# Designing a Minibinder for a DUF86 Domain Protein

An arginine stands out on the largely acidic, helical surface of this target, a DUF86 domain-containing protein from a marine sediment metagenome. Tryptophan, leucine and phenylalanine side chains from the starting 93-residue minibinder gather around it.

Target sequence: MAEQKALQKLLEQLEEHLLTIDQMSFTLEELLSSIDIQHLIERRLQLSIEICIDIASHVAAEKKLPGRERAADVFLLLGKHKIIDEKLAEKLARAVGFRNILIHEYAKINHHLVYHYYEQDLDDLRKFAQQIGNKFL

Starting binder sequence: QRLTLEEFLELLERHLPNASEEDMELIEEYFRRFQRSMEEGGDDATALAVQVARAALRAARNGNFYAYWSFALPFFPWRRRWRRRRRRRRAAA

A model of the two together, with the target as the first chain:
Amino acid sequence: MAEQKALQKLLEQLEEHLLTIDQMSFTLEELLSSIDIQHLIERRLQLSIEICIDIASHVAAEKKLPGRERAADVFLLLGKHKIIDEKLAEKLARAVGFRNILIHEYAKINHHLVYHYYEQDLDDLRKFAQQIGNKFL
Amino acid sequence: QRLTLEEFLELLERHLPNASEEDMELIEEYFRRFQRSMEEGGDDATALAVQVARAALRAARNGNFYAYWSFALPFFPWRRRWRRRRRRRRAAA
Repeated sequence: MAEQKALQKLLEQLEEHLLTIDQMSFTLEELLSSIDIQHLIERRLQLSIEICIDIASHVAAEKKLPGRERAADVFLLLGKHKIIDEKLAEKLARAVGFRNILIHEYAKINHHLVYHYYEQDLDDLRKFAQQIGNKFL
Repeated sequence: QRLTLEEFLELLERHLPNASEEDMELIEEYFRRFQRSMEEGGDDATALAVQVARAALRAARNGNFYAYWSFALPFFPWRRRWRRRRRRRRAAA
């Protein structure tokens, strides 16, 4: 039950970050031509994905999922154990790769992919939050 | 596609059944302002949509928190679709 409060806090933090992204309004052309927009959306996407990783890690540890110590990707672990849909788990695992590029390989950032996350793939982060919330809250 | 006020209230009641009357009134007020902004072509429609979501999140913290995510999923794709419609109208003018 104390873990449910911690999990709820993480889900609230995720939604607050997603809402900051939803408040932005720009076209692809504006993203490509503005370093300020690029930096802001990339940081907000990075932080949102990191909160999803924190949520998934919290769940894996709290439920003591078999194989969690050896898992290469925590979302794939959650999918394997039917905590989230396996197709959603694969999408979130790809989001981890995207987040790693944002942090470590800035010159390789694909701004068309950034725009795709801004336009569409936040829904996958919200689906993750919903599946976690429905299962554990 | 644009939600009517009635469709929006039904969505709220389905997903936030225990929200206080005060929280529901706040959410309705923000949604009404959002609809007006969309109809008038106002630049604040996105901000008002976020205010709807923040008010709903606040209402859900008072005992309905996990239901919020069921509400947020249907609401956010609709808002992004609405932003795309607005961009098309501007481009056509």

All structures here are computed, and the effect of each replacement is inferred from those predictions, not measured. Each step alters the parent, meaning the best design so far. Replacements are always in the binder, whose helices 3 and 4 face the target.

## Helix 3 and the two ends of the helix 4 contact face

Problem: What follows from L57K, in helix 3?

Solution: The variant is predicted to bind worse. Leu57 rests against the target's Glu15, and although lysine might seem a natural partner for glutamate, the variant cannot be placed reliably. Leucine's nonpolar shape may matter more than an opposite charge.

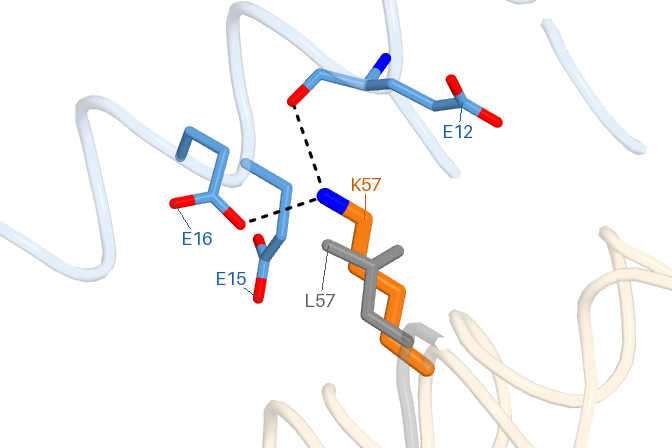
L57K near the target's Glu12, Glu15 and Glu16, with the old side chain gray, the new one orange and target residues blue. These views use one predicted model apiece and draw its polar contacts as dashes; only those that persist from model to model count as bonds in the text.

Problem: How does V50G in helix 3 fare together with Y66K in helix 4?

Solution: Predicted binding is essentially unchanged. Val50 covers the target's Leu19, Asp22 and Gln23, whereas glycine only grazes Gln23, which also loses contact with binder Thr46. Lys66 meets the target's Gly133 and Leu137 just as tyrosine does. Either both replacements are tolerated or their effects cancel.

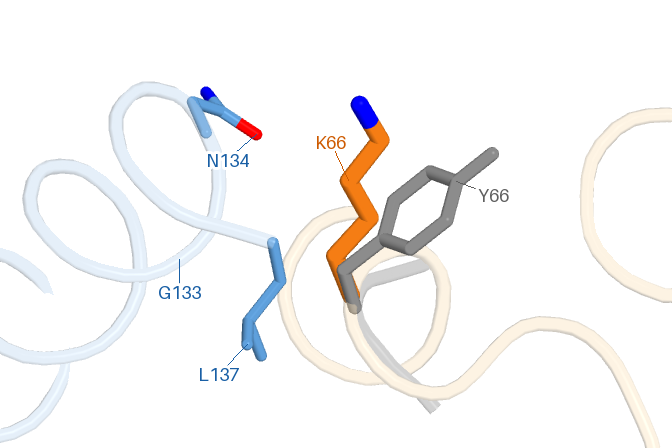
Y66K beside the target's Gly133, Asn134 and Leu137.

Problem: Does the isomer swap L57I make a difference?

Solution: It ranks worse. Leucine's contact with the target's Glu15 gives way to an uncertain binding arrangement. Isoleucine is equally nonpolar but branches nearer the backbone, so shape or helix preference may be responsible.

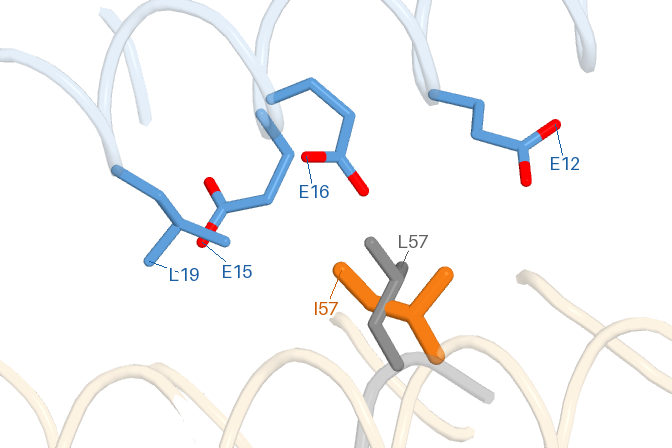
L57I with the target's Glu12, Glu15, Glu16 and Leu19.

Problem: What does R80N do in helix 4?

Solution: It is expected to reduce affinity greatly. Arg80 forms a salt bridge with the target's Asp123, which short, neutral asparagine cannot reproduce. No dependable pose emerges, suggesting that this charge pair helps anchor the binder.

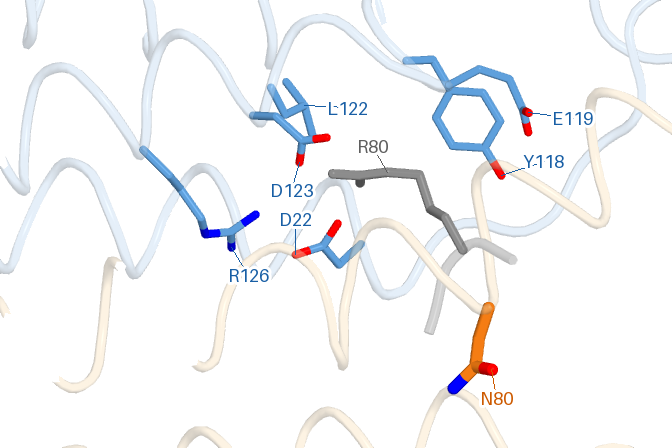
R80N, laid onto the parent's pose, among the target's Asp22, Glu119, Asp123 and Arg126.

Problem: What happens with Y66A alone?

Solution: Predicted binding is improved, and this design becomes the parent. Alanine keeps the contact with the target's Gly133 and gives up Leu137. A small, helix-favoring residue may sit more comfortably against the backbone exposed at a glycine.

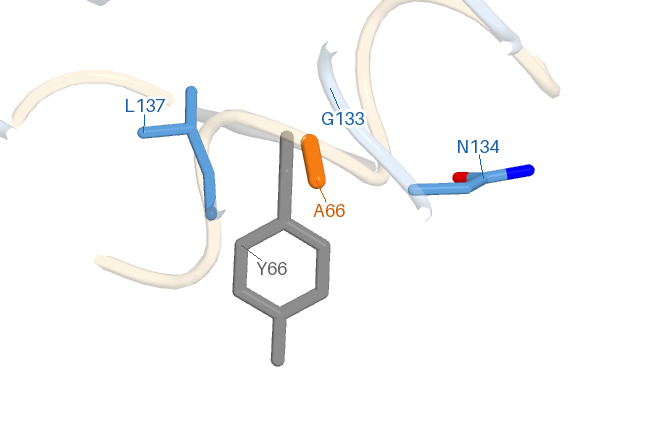
Y66A facing the target's Gly133, Asn134 and Leu137.

Problem: How does P77R, midway along helix 4, compare?

Solution: It is a better predicted binder and is carried forward. Proline has no steady target contact, while Arg77 forms a salt bridge with Asp123, despite lying near the target's positive Lys127. Binder Ala53 loses the target's Leu19, and binder Arg83 loses Glu119. The new charge pair probably outweighs these costs, and removing proline may also steady the helix.

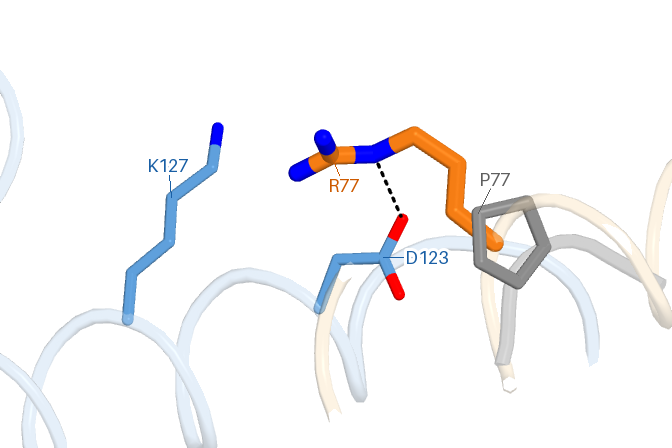
P77R near the target's Asp123 and Lys127.

## Around the target's first helix

Problem: What is the effect of R61Y, in helix 3?

Solution: It ranks about the same, so Arg61 stays. Tyrosine gives up arginine's salt bridge with the target's Glu12 but lies against Glu12 and Gln8, and its backbone hydrogen-bonds to Gln8. These contacts may compensate for the lost charge.

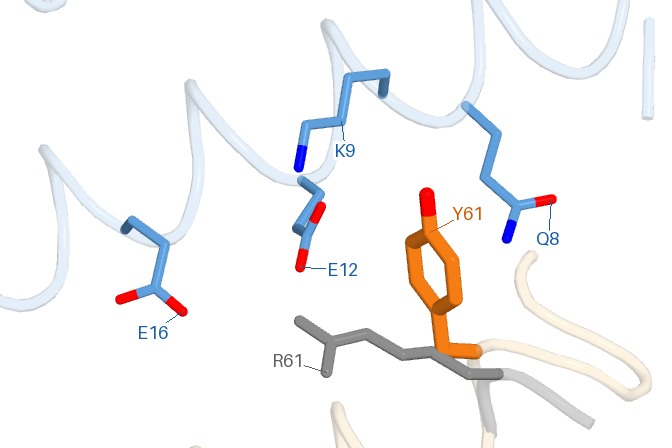
R61Y with the target's Gln8, Lys9, Glu12 and Glu16.

Problem: F65Y adds a hydroxyl early in helix 4. What results?

Solution: The design is a poorer predicted binder. Phe65 contacts the target's Gln8, Leu11, Glu12 and Leu137. Tyrosine gains a hydrogen bond to the Glu12 backbone but loses Leu11, suggesting that a polar tip fits this partly nonpolar patch less well.

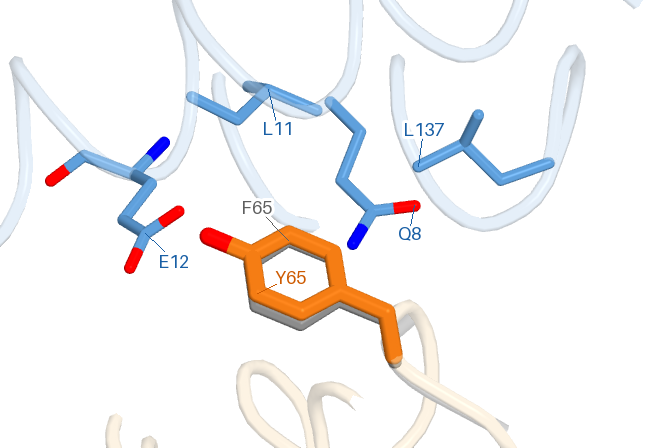
F65Y among the target's Gln8, Leu11, Glu12 and Leu137.

Problem: What comes of W69E, one helical turn further on?

Solution: Predicted binding is sharply reduced. Trp69 spans the target's Leu11, Glu15, Arg126, Ala129 and Gln130. Glutamate retains only Ala129 and Gln130 and brings its negative charge close to Glu15. Lost packing and repulsion probably both contribute.

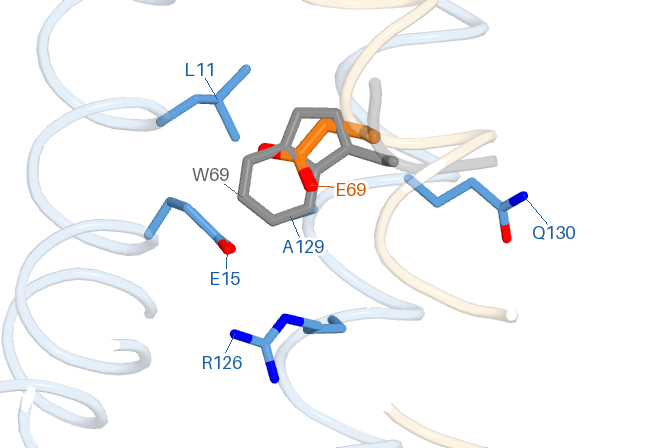
W69E with the target's Leu11, Glu15, Arg126, Ala129 and Gln130.

Problem: How do R54F and R61H act together in helix 3?

Solution: The pair ranks far worse. In the parent, Arg54 pairs with the target's Glu16 and leans on Leu19, while Arg61 pairs with Glu12. The variant has no trustworthy placement. Stripping positive charge from this acidic face is a plausible cause, but neither replacement can be blamed alone.

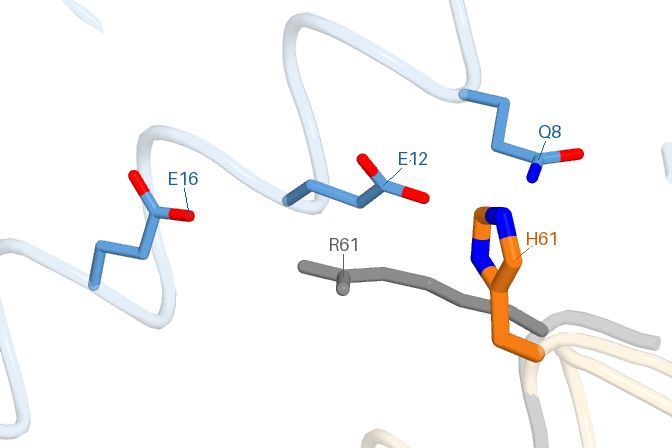
R61H near the target's Gln8, Glu12 and Glu16.

Problem: What about F65L combined with W69F?

Solution: The combination is expected to enhance affinity and becomes the parent. Leu65 keeps the target's Gln8, Leu11 and Glu12 but releases Leu137. Phe69 keeps Glu15, Arg126, Ala129 and Gln130 but releases Leu11. Smaller nonpolar side chains may fit together more easily, though the contacts do not explain the gain or show which replacement supplies it.

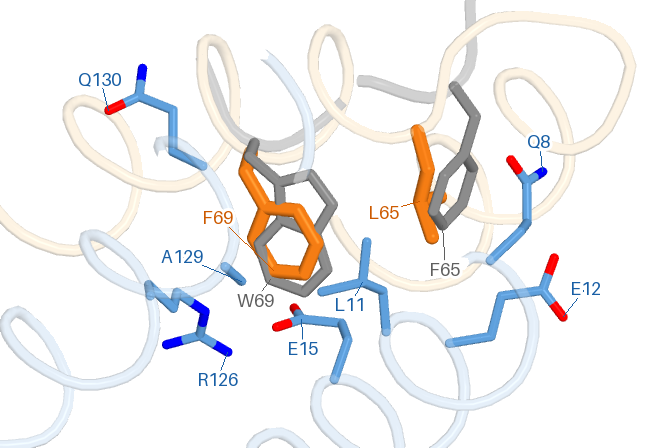
W69F and F65L with the target's Gln8, Leu11, Glu12, Glu15, Arg126, Ala129 and Gln130.

## The middle of helix 4 and the flanks of the site

Problem: Does L73I, in helix 4, matter?

Solution: Predicted binding is about level, and the parent stands. Both isomers lie against the target's Arg126, Lys127 and Gln130, although only leucine reaches Asp123. The nonpolar stems of those long side chains seem to accept either shape.

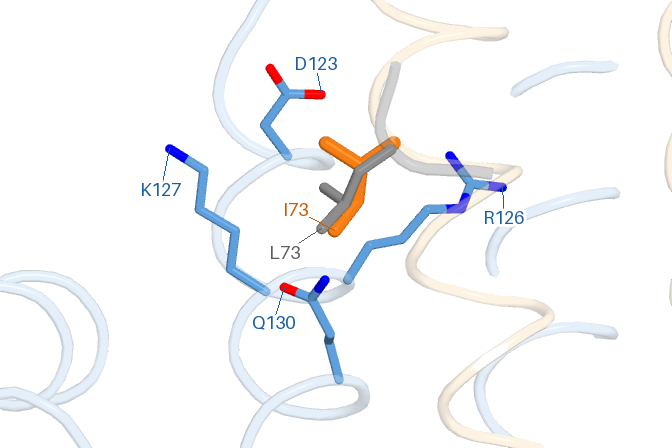
L73I against the target's Asp123, Arg126, Lys127 and Gln130.

Problem: What follows from L57V together with N64L, in the loop before helix 4?

Solution: This design is predicted to bind much worse. Val57 only brushes the target's Glu15, and Leu64 loses asparagine's faint contact with Gly133 and Leu137. Binder Arg80 also leaves the target's Gln120 and comes near the like-charged Arg126. Valine may share isoleucine's branching problem, but the loop replacement could contribute too.

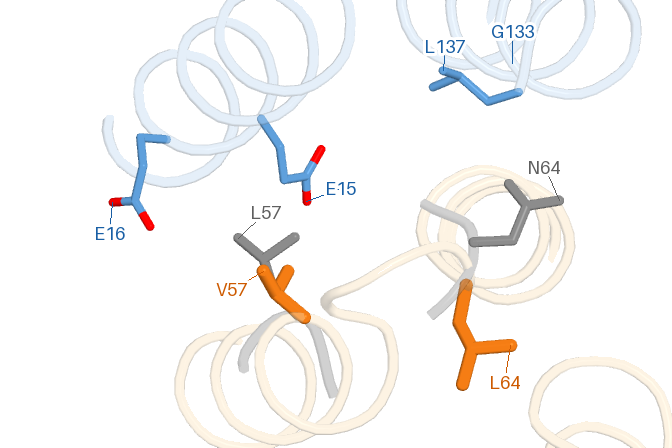
L57V and N64L with the target's Glu15, Glu16, Gly133 and Leu137.

Problem: How does T46D in helix 3 fare alongside A67S in helix 4?

Solution: The pair ranks better and is adopted. Asp46 preserves threonine's contact with the target's Gln23 and adds a hydrogen bond to Ser25 in the adjoining loop. Position 67 has no steady target contact before or after. The new bond is a plausible explanation, but an indirect effect of Ser67 cannot be excluded.

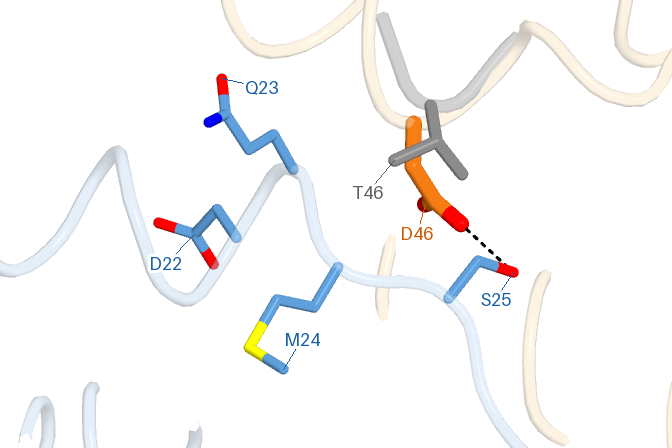
T46D beside the target's Asp22, Gln23, Met24 and Ser25.

Problem: What happens when R61K accompanies L73I?

Solution: Predicted binding hardly moves, so neither is kept. Lys61 retains the backbone hydrogen bond to the target's Gln8 and the contact with Glu12, but lacks arginine's salt bridges to Glu12 and Glu16. Ile73 again loses Asp123. As with R61Y, the salt bridges at position 61 appear dispensable.

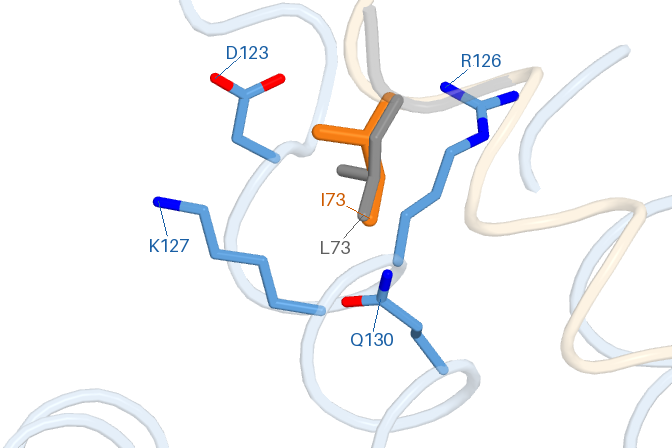
L73I near the target's Asp123, Arg126, Lys127 and Gln130.

Problem: How does L73I alone behave in the current parent?

Solution: It ranks about the same, and Leu73 remains. Isoleucine holds the target's Arg126, Lys127 and Gln130 without Asp123. Elsewhere, binder Asn64 gains a hydrogen bond to the target's Leu137 backbone, while binder Arg87 loses its bond to the Phe26 backbone, perhaps an even exchange.

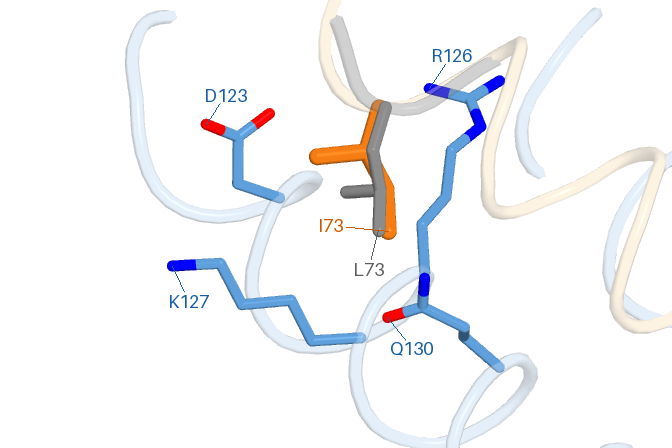
L73I alongside the target's Asp123, Arg126, Lys127 and Gln130.

## The arginine-rich stretch and helix 3

Problem: What does R79F do in helix 4?

Solution: Predicted binding is effectively unchanged, and the parent is retained. Arg79 forms a salt bridge with the target's Asp22 and hydrogen-bonds to its backbone, whereas phenylalanine just skims it. Binder Arg80 now pairs with Asp22, trading Gln120 for Leu122, and binder Arg84 settles against Glu119. Neighboring arginines apparently cover the loss.

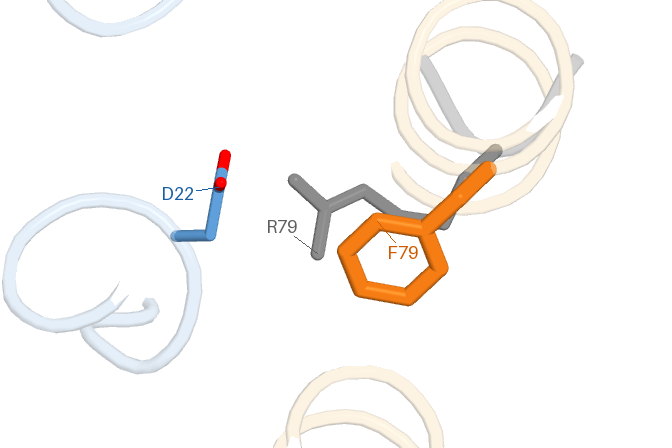
R79F next to the target's Asp22.

Problem: And R83W, one turn along?

Solution: It is expected to reduce affinity. Arg83 hydrogen-bonds to the target's Tyr118 and the Met24 backbone, while tryptophan makes only glancing contact with Ser25, Phe26 and Tyr118. Binder Arg87 loses its bond to Phe26, and binder Arg80 leaves Gln120 and nears Arg126. Although binder Phe69 gains Leu11, this end seems to need arginine's reach and hydrogen-bond donors.

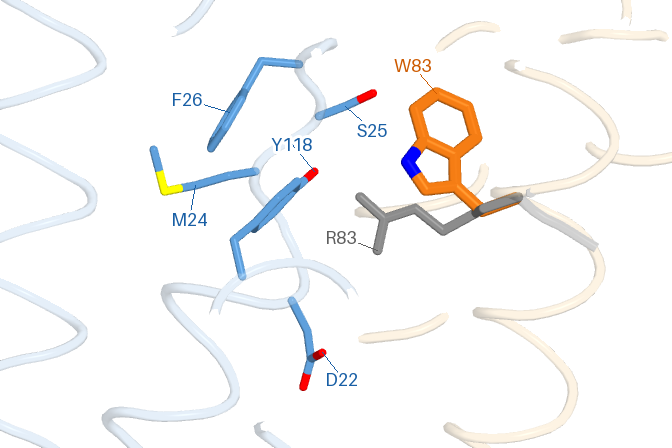
R83W among the target's Asp22, Met24, Ser25, Phe26 and Tyr118.

Problem: What results from D46S with L57F, both in helix 3?

Solution: The variant is a poorer predicted binder. Ser46 still meets the target's Gln23 but loses the hydrogen bond to Ser25. Leu57 lightly touches Glu15 and Glu16 in this parent, whereas Phe57 lies against Glu12. Binder Arg61 loses its packing with Glu12 and its bond to Gln8, and binder Ala66 loses Asn134. Added contacts from binder Phe69 to Leu11 and binder Arg77 to Asp123 apparently fall short. Either replacement could be responsible.

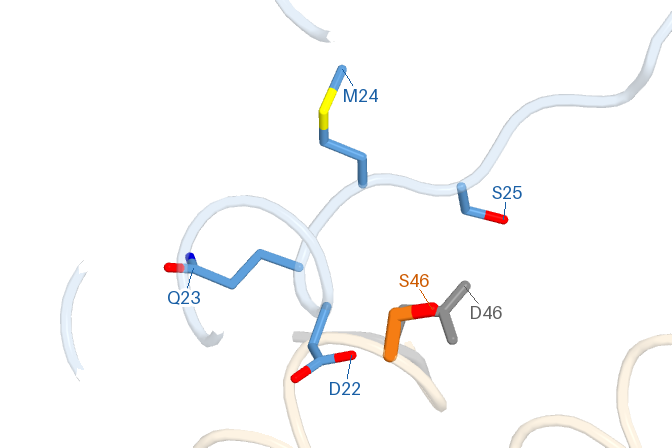
D46S near the target's Asp22, Gln23, Met24 and Ser25.

## What the target wants from a binder

The best design carries T46D, F65L, Y66A, A67S, W69F and P77R. It is predicted to bind far better than the starting design, with a confidently modelled interface.

Final binder sequence: QRLTLEEFLELLERHLPNASEEDMELIEEYFRRFQRSMEEGGDDADALAVQVARAALRAARNGNLASYFSFALPFFRWRRRWRRRRRRRRAAA

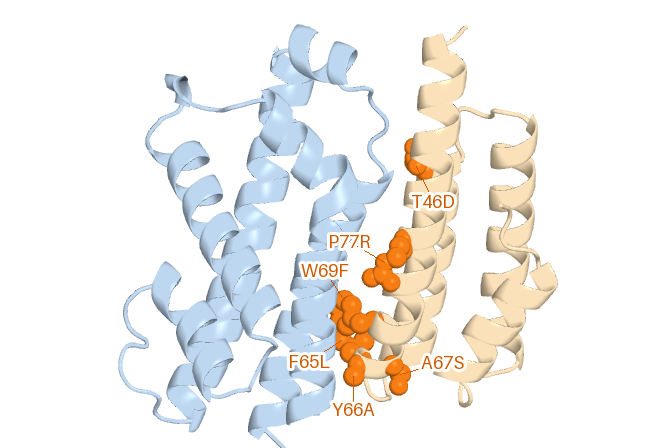
The final complex, with the target pale blue, the binder pale orange and side chains that differ from the start as orange spheres.

The predictions favor a nonpolar center on helix 4: Leu65 against the target's Leu11, and Phe69, leucine or isoleucine at 73, and the untested Phe76 around the target's Arg126. Small Ala66 suits the spot opposite Gly133.

Beyond that center, they favor binder Arg77 and Arg80 paired with the target's Asp123, and Arg83 reaching Tyr118 and the Met24 backbone. Binder Arg84 and Arg87, also untested, pair with Glu119. On helix 3, the preferred design keeps Arg54 facing the target's Glu16, Leu57 beside it, and Asp46, introduced with Ser67, bonding to the target's Ser25. Positions 61 and 79 are more forgiving.

The predictions discourage glutamate at 69, tyrosine at 65, asparagine at 80, tryptophan at 83 and replacing both Arg54 and Arg61 with largely uncharged rings. Every variant lacking Leu57 also ranks worse, so even a residue with little target contact can be worth preserving.